# Designing a nanobody against a double zinc ribbon protein

The target is a double zinc ribbon domain-containing protein from Gammaproteobacteria.

Target sequence: MSMRGIGLLRKGLDVIYPPVCVLCGAPGSAGRALCAACAGGLPQVEHACACCGRPLAPIAGTVCGRCLRRPPPYDAVFAPLRYAEPVDRLIAEFKFRGRLAHATLCAALLIDAAERAGRRPPALLLPVPLHRARLRERGYNQALEMARPLARHWGVRVDAFALRRVRATRAQMQLPARQRLRNLRGAFAVSSRARLPAAVAIVDDVMTTGATAAELARVLRRAGVKRVEIWALARAGEAR

Starting nanobody, numbered sequentially along the chain: EVQLVESGGGLVQAGGSLRLSCVASGIDSRFLEIAWYRQPPGNERDWVATIISRYTMYADSVKGRFTVSRDNAKNTLYLQMNSLEPEDTATYYCWDEIIDIWGQGTLVTVSS

Predicted complex (target, then binder):
């Protein structure tokens, strides 16, 4: 069966079996696993720190106090949704279920937000590498599965192997917790085979503390990358 | 300093119940993605359950018998284990995927 034949079969199945909204169970809208009502209820990051993407109150200015004191190693964050109900459920469903419809939905939401904001990513997308234990359990990397539709939309590349998680030895698991937290330094490496352009985007589903994004950005800069953007569906942060 | 500490393991007869605790310190547990794993004697670690935010997922072998919950005020996650079977005997660990921290483990022994 040719690749065109596979694509036609998949389109036929979509017509017969439309996706169900992952949040409420109603029929999905526009071929997505999310109905229009639930899509309209997703909490947005309306005012964000220009550096780290953390939600800010409208009066708080353009850069948060933490970034003014200590600028992060990455150059920009695009994370349009707040990590709050029901976005946190959407992300949990993606991580738990891992279905094509979930990855397509998360990417579509990020694409929609980027198009509204007049944003597009750099030409190379680098998904955050999943921990080995999680990859063994799930059999897939959710950041990679989300990055693929993003790359198709903008005609850019994904490199699933440029970033590697290289720590998590038995000796590391026996360190005191304080030392284990600091061991995000050195937990990642750039593959010797990677060819990195001057600008890249790190892709993840959610940016919580930003510690992983910061360490990956440091590693990429040491490898010669000039501009590192973080692209995630959601951003955690202070409520007010 | 961030730390995860498990407790609540012990000896229990088949059909019994235990509640394990995973106490987080140095970090707000609301931002953790915590998984429970278990390592039966002489075997590899197996996934048991995961909690992300307020949402949970379970391995088929424990579904309906085990429940994960979170107490944000105590910065603690629980694994309630009911209808225990001898094959549930293992050292149980909590693990945070994001910051890659494991607890020290707590031994559960289920006797026939």
């Amino acid at each position: 069966m040719s690749m065109r034949g596979i694509g036609l079969l998949r389109k036929g199945l979509d017509v017969i079996y439309p996706p169900v909204c992952v949040l409420c169970g109603a029929p999905g809208s526009a071929g997505r696993a999310l109905c229009a009502a639930c899509a309209g209820g997703l909490p947005q990051v309306e005012h964000a720190c220009a550096c780290c993407g953390r939600p800010l109150a409208p009066i708080a200015g353009t850069v948060c106090g933490r970034c003014l004191r200590r600028p992060p190693p990455y150059d920009a964050v695009f994370a349009p949704l707040r990590y709050a109900e029901p976005v946190d459920r959407l992300i949990a469903e993606f991580k738990f279920r891992g279905r094509l419809a979930h990855a397509t939905l998360c990417a579509a939401l990020l694409i929609d937000a980027a198009e509204r904001a007049g944003r597009r990513p750099p030409a190379l997308l680098l998904p955050v590498p999943l921990h080995r234990a999680r990859l063994r359990e799930r059999g897939y990397n959710q950041a990679l599965e989300m990055a693929r539709p993003l790359a198709r939309h903008w005609g850019v590349r994904v490199d699933a192997f440029a970033l590697r998680r290289v720590r998590a030895t038995r000796a590391q698991m026996q360190l005191p917790a304080r030392q284990r937290l600091r061991n995000l330094r050195g937990a990642f490496a750039v593959s010797s085979r990677a060819r990195l352009p001057a600008a890249v985007a790190i892709v993840d589903d959610v940016m919580t503390t930003g510690a992983t994004a910061a360490e990956l950005a440091r590693v990429l800069r040491r490898a010669g990358v000039k501009r590192v953007e973080i692209w995630a569906l959601a951003r955690a942060g202070e409520a007010r | 300093e961030v730390q995860l500490v498990e407790s609540g393991g012990g000896l229990v007869q088949a059909g019994g119940s235990l509640r394990l605790s995973c106490v987080a310190s140095g970090i707000d547990s609301r931002f953790l993605e915590i998984a429970w794993y278990r390592q039966p004697p002489g075997n590899e670690r197996d996934w048991v359950a995961t909690i992300i935010s307020r949402y949970t997922m379970y391995a088929d072998s424990v579904k309906g018998r085990f429940t994960v919950s979170r107490d944000n005020a105590k910065n603690t996650l629980y694994l309630q284990m009911n209808s225990l079977e001898p094959e549930d005997t293992a050292t149980y660990y909590c693990w945070d995927e994001i910051i890659d921290i494991w607890g020290q483990g707590t031994l559960v022994t289920v006797s026939s």

All structures and outcomes here are computed, not measured, and reflect how a structure prediction model scores each variant's interface.

## Round 1

How does R54S, in the binder's CDR2, compare with the starting design?

Result: It scores below the start, which remains the incumbent. Binder R54 forms a salt bridge with target D88, which a short, neutral serine cannot do. That loss is a plausible cause, though the variant's placement is too uncertain to show what S54 does.

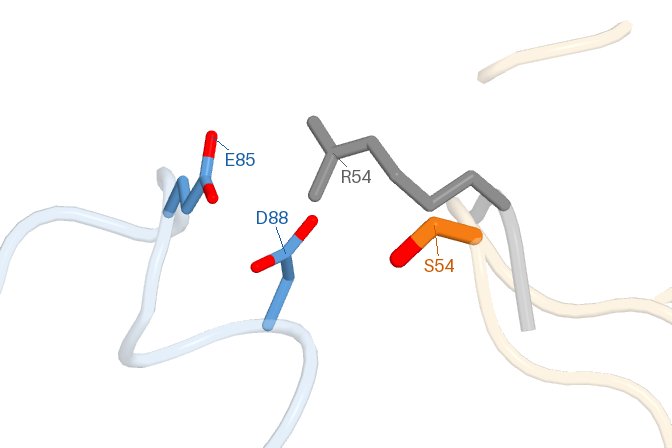
R54S laid onto the earlier design's pose, with the old side chain gray, the new one orange, and target E85 and D88 blue. The close-ups each come from a single predicted structure, whose polar contacts are dashed; the discussion ignores those that don't recur across predictions.

## Round 2

What follows from L32F in CDR1?

Result: The variant scores above the incumbent and replaces it. Binder L32 has no consistent contact with the target, whereas F32 rests against target Y83 and T208. The larger aromatic ring probably covers this surface more fully. Elsewhere, binder D28 now meets target A239, and binder E97 gains contact with target H131 while losing its salt bridge to R138.

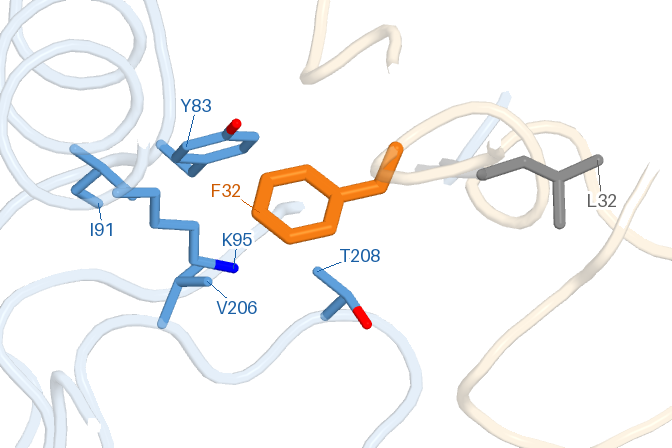
L32F with target Y83, I91, K95, V206 and T208.

## Round 3

How does D28M/S53G/Y55D/D100T, spanning all three CDRs, fare?

Result: It scores far below the incumbent and is discarded. In the incumbent, binder D28 touches target A239, S53 hydrogen-bonds to target D88, Y55 lies against target D88, R89 and A92, and D100 hydrogen-bonds to target H131. The variant has no reliable placement. Removing the serine hydroxyl and bringing a negative charge near target D88 could both hurt, but no change can be singled out.

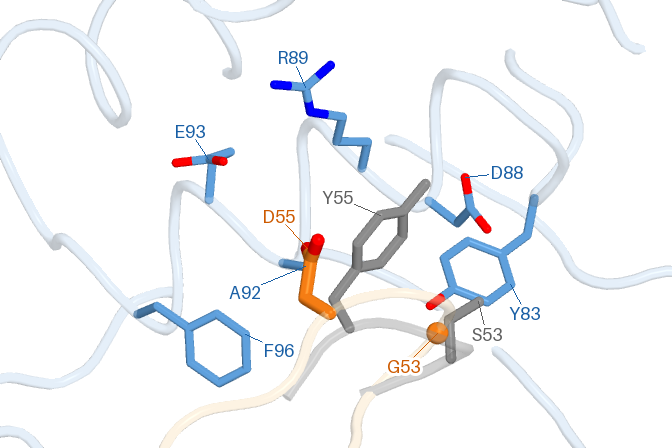
Y55D and S53G laid onto the earlier design's pose, near target D88, R89 and A92.

## Round 4

Where does I27Y/T56D/I99V/D100L, again touching every CDR, leave the design?

Result: Far below the incumbent, which stays. Beforehand, binder I27 makes no lasting contact, T56 grazes target F96, and I99 only brushes target L181 and L184. The clearest interaction at stake is binder D100's hydrogen bond to target H131, which a leucine side chain cannot supply. That explanation is tentative, since the changes come together and the model cannot place the variant with confidence.

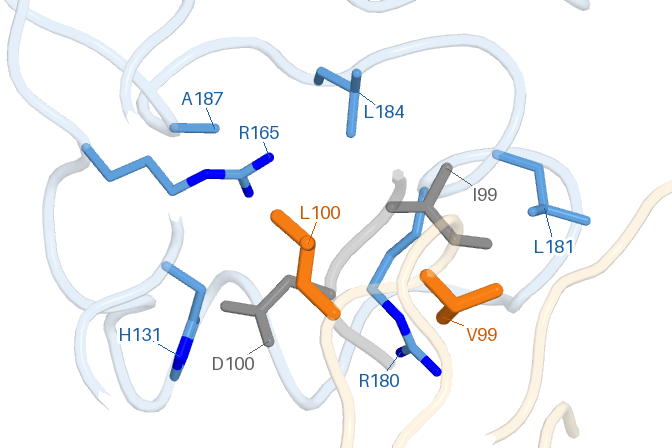
D100L and I99V with target H131, R165, L181 and L184.

## Round 5

What happens with R54K/Y55E/T56W/I99E, in CDR2 and CDR3?

Result: The combination scores far below the incumbent and is dropped. Binder R54 in the incumbent forms salt bridges with target E85 and D88, and Y55 also lies against target D88. Binder T56 and I99 touch the target only lightly. Lysine keeps the positive charge, but a glutamate beside it may be repelled by this acidic patch. The predicted complex is too uncertain to confirm that.

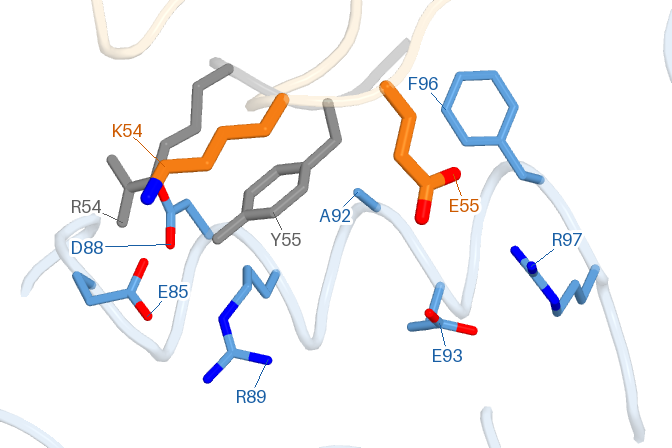
Y55E and R54K with target E85, D88, R89 and A92.

## Round 6

Does S29A/F32L/R54Y/Y55F, in CDR1 and CDR2, score above or below the incumbent?

Result: It scores far below, so nothing is carried forward. Binder S29 has no regular contact to lose. The other changes remove the ring that meets target Y83 and T208, the charge that pairs with target E85 and D88, and the hydroxyl of binder Y55. These losses may add up, although no dependable arrangement emerges to show the new contacts.

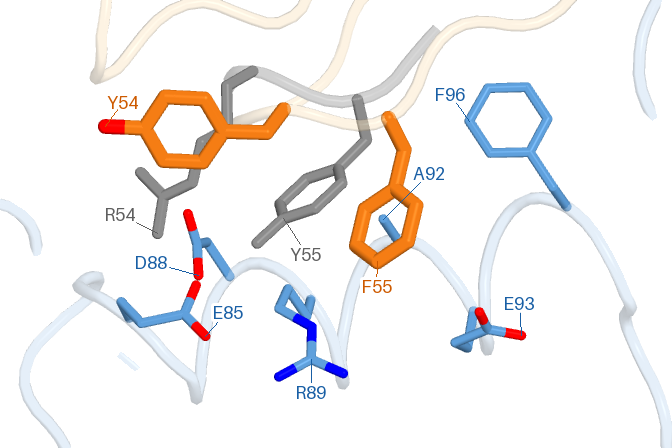
Y55F and R54Y with target E85, D88, R89 and A92.

## Round 7

What is the effect of the neighbouring CDR2 changes S53M/R54H?

Result: The pair scores below the incumbent and is set aside. Binder M53 touches target Y83 and D88 but lacks serine's hydrogen bond to D88. Binder H54 hardly reaches target D88, where arginine bridged to both E85 and D88. Histidine is shorter and usually neutral, and the added nonpolar contact seems a poor exchange for polar bonds at this acidic patch.

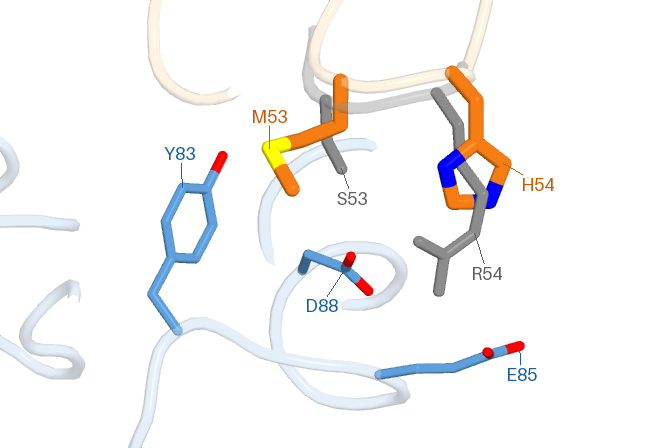
S53M and R54H with target Y83, E85 and D88.

## Round 8

How does the design respond to D28F/I52E/Y55W/D100H, spread over the three CDRs?

Result: Its score falls far below that of the incumbent, which is retained. Binder I52 normally nestles against target A92, K95 and F96, and a charged glutamate may suit that largely nonpolar contact poorly. The other changes alter the binder's partners for target A239, the D88 region and H131. With the variant's position unresolved, the cause remains open.

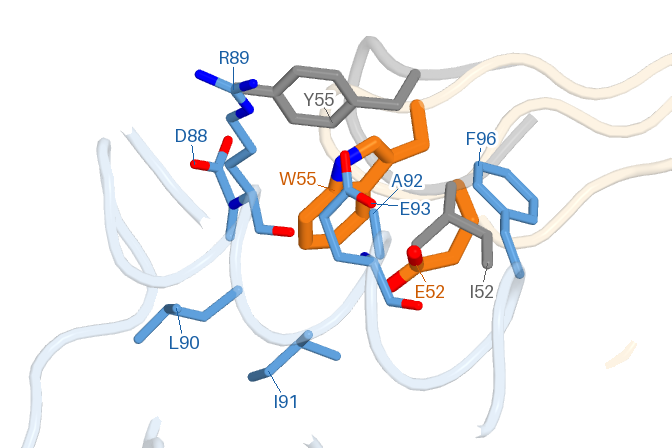
I52E and Y55W laid onto the earlier design's pose, near target D88, R89, A92 and F96.

## Round 9

What comes of F32Y/T50S, which adds a hydroxyl in CDR1 and removes a methyl in CDR2?

Result: This variant scores below the incumbent and is not kept. Binder Y32 retains contact with target T208 but not Y83. Binder S50 still touches target F96, yet loses threonine's hydrogen bonds to R134 and E137, perhaps because the methyl helped orient the hydroxyl.

The salt bridge to target K95 passes from binder E33 to E97, and binder Y37 and W47 lose their hydrogen bonds to target A133 and E137, respectively. Either change could be responsible.

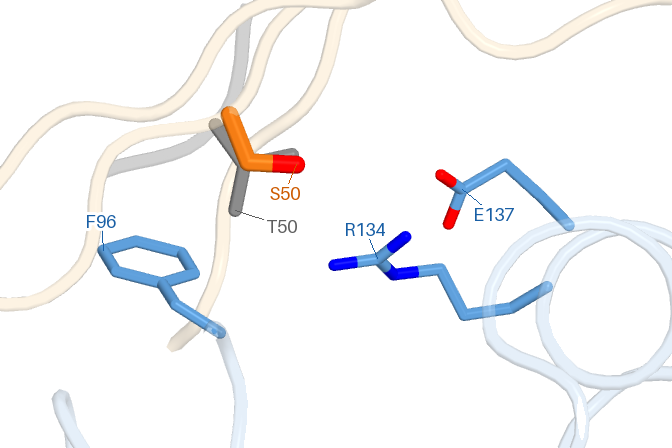
T50S with target F96, R134 and E137.

## Round 10

How does F31E/I34G/T56P/M57K, in CDR1 and CDR2, compare?

Result: It scores above the incumbent, and all four changes are carried forward. Binder F31 has no stable contact at this stage, whereas E31 hydrogen-bonds to target T208 and T209, including the T209 backbone. Binder K57 keeps methionine's contact with target F96 and adds a hydrogen bond to its backbone, as suits a long chain with a polar tip.

Binder G34 gives up a faint contact with target R134, and P56 grazes target F96 as threonine did. Binder D28 moves from target A239 to T209, and binder R30 bonds to the backbone of target G237, while binder T50 and R54 lose their packing against target F96 and E85. The new hydrogen bonds may explain the gain, but no change is tested alone.

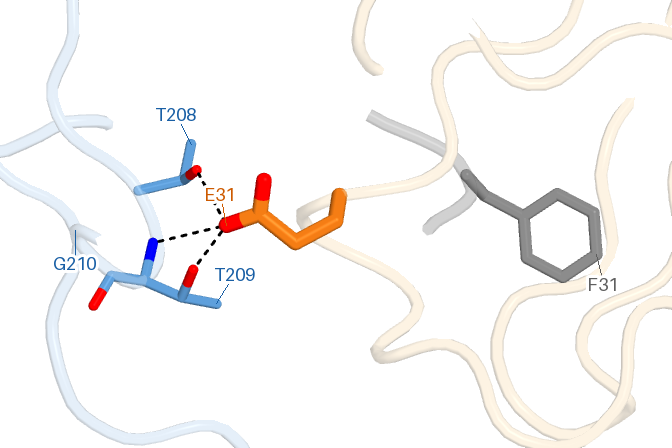
F31E with the old binder laid onto the new pose, near target T208, T209 and G210.

## Round 11

What does W95V in CDR3 do?

Result: It scores far below the incumbent, so tryptophan stays. Binder W95 spreads across target H131, A133 and R134, while V95 makes no persistent contact. The nanobody shifts, losing V2's contact with target A177 and the hydrogen bonds from Y37 to target A133 and from T50 to target E137. The broad indole ring appears to be an anchor that positions other parts of the interface.

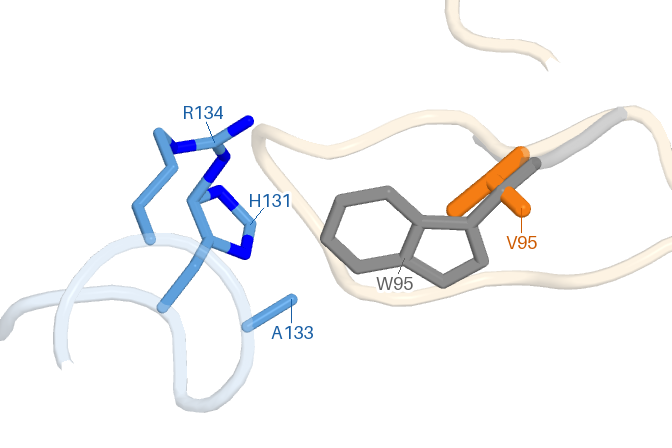
W95V with target H131, A133 and R134.

## Round 12

Where does D100Y, also in CDR3, land?

Result: Its score is far below the incumbent's, and aspartate is retained. Binder D100 both touches and hydrogen-bonds to target H131. Y100 touches target H131 and R165, but the hydrogen bond is gone. Binder E31 also loses its bonds to target T208 and the T209 backbone, as does binder Y37 to the target A133 backbone. A compact acceptor seems to suit this site better than a bulky ring.

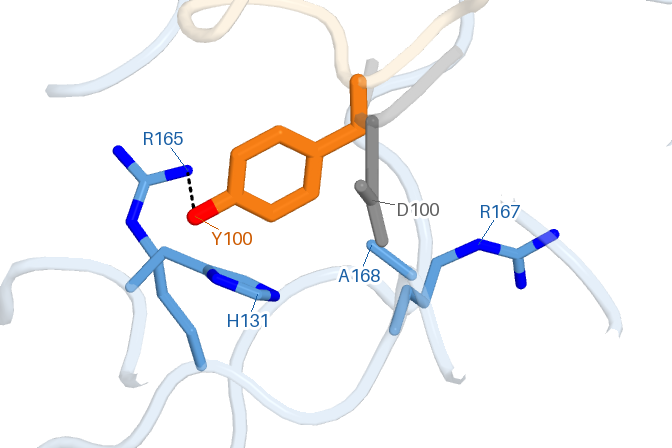
D100Y with target H131, R165, R167 and A168.

## Round 13

How does R30L/E31L, replacing two charged CDR1 residues, turn out?

Result: The pair scores above the incumbent and takes its place. Binder R30 touches target T208 and A239 and bonds to the G237 backbone, but also sits near the like charge of an arginine, R66. L30 makes no sustained target contact. Binder L31 trades glutamate's hydrogen bonds to target T208 and T209 for contact with A239, and binder D28 loses its packing against target T209.

Meanwhile, binder F32 gains packing against target Y83, T208 and A236. Better seating of this ring, perhaps with relief of charge repulsion, may outweigh the lost hydrogen bonds. Neither leucine can be credited separately.

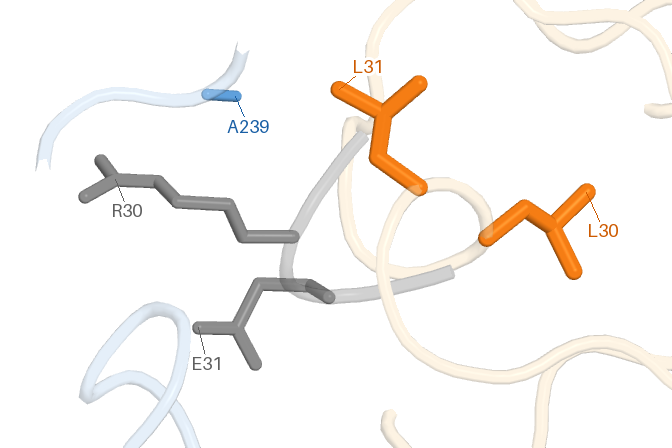
R30L and E31L with the old binder laid onto the new pose, near target A239.

## Round 14

With CDR1 now altered, what happens when F32L restores the original residue?

Result: The reversal scores below the incumbent, which keeps F32. The ring contacts target Y83, T208, T209, A236 and A239, whereas leucine reaches only Y83 and T208. Binder L31 also loses target A239. As in round 2, the larger, flat side chain appears to fill this site better.

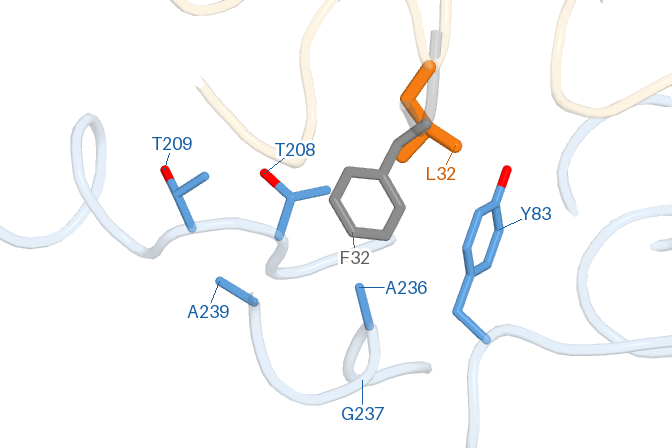
F32L with target Y83, T208, T209, A236 and A239.

## Round 15

What is the outcome of D28E/S29N/F32L/I101M, in CDR1 and CDR3?

Result: It scores below the incumbent and is not adopted. Binder D28 only skims target T209 and A239, and E28 instead forms salt bridges with arginines R54 and R66. Binder N29 brushes a wider area around target T209 than serine did, and M101 rests on target A177 where isoleucine grazed R180.

Binder L32 again reaches only target Y83 and T208, and L31 loses target A239. Binder I98 gains target T208, but both it and E97 lose backbone hydrogen bonds to target R165. Given round 14, F32L probably contributes to the decline.

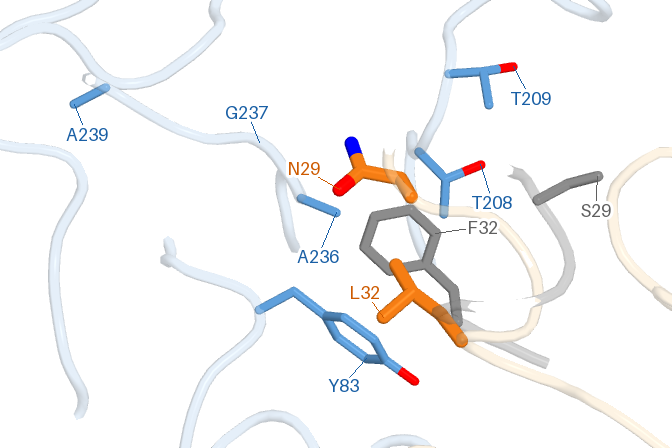
F32L and S29N with target Y83, T208, T209, A236 and G237.

## The final design

The best design is the incumbent from round 13. It carries R30L/F31L/L32F/I34G/T56P/M57K relative to the start, scores far above it, and has a confidently predicted interface.

Final sequence: EVQLVESGGGLVQAGGSLRLSCVASGIDSLLFEGAWYRQPPGNERDWVATIISRYPKYADSVKGRFTVSRDNAKNTLYLQMNSLEPEDTATYYCWDEIIDIWGQGTLVTVSS

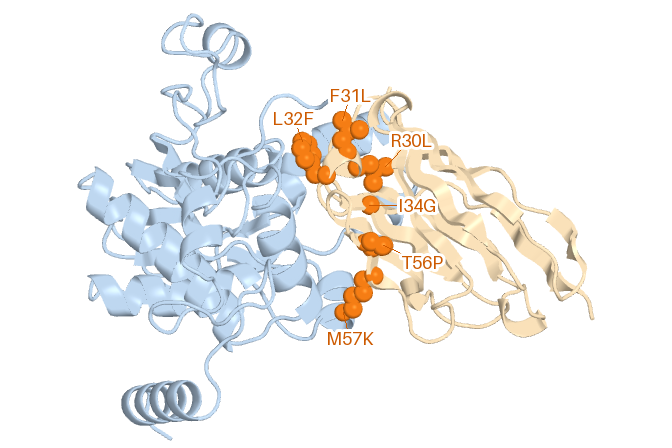
The whole final complex, with the target pale blue, the binder pale orange, and side chains that differ from the start as orange spheres.

## What this target wants

The single changes give the clearest evidence. The predictions favor tryptophan at binder position 95 against target H131, A133 and R134, and a compact hydrogen-bond acceptor, D100, beside target H131. They also favor phenylalanine at binder position 32 on the surface around target Y83 and T208, and a positively charged R54 facing target D88.

Other preferences rest on modelled contacts and combined changes. In CDR2, these are a hydrophobic I52 and an aromatic Y55 along the target helix bearing A92, a hydroxyl at S53 for target D88, T50 for target R134 and E137, and a long K57 side chain for target F96. Binder E33 and E97 offer negative charge to the basic patch around target R134, and framework W47 bonds to target E137, though none of these three is varied. In CDR1, leucines at 30 and 31 are favored over the arginine and glutamate pair.

The predictions argue against shrinking binder W95 or F32, trading the polar bonds of S53, R54 or D100 for bulk, and, less certainly, placing acidic side chains at positions 52 or 55.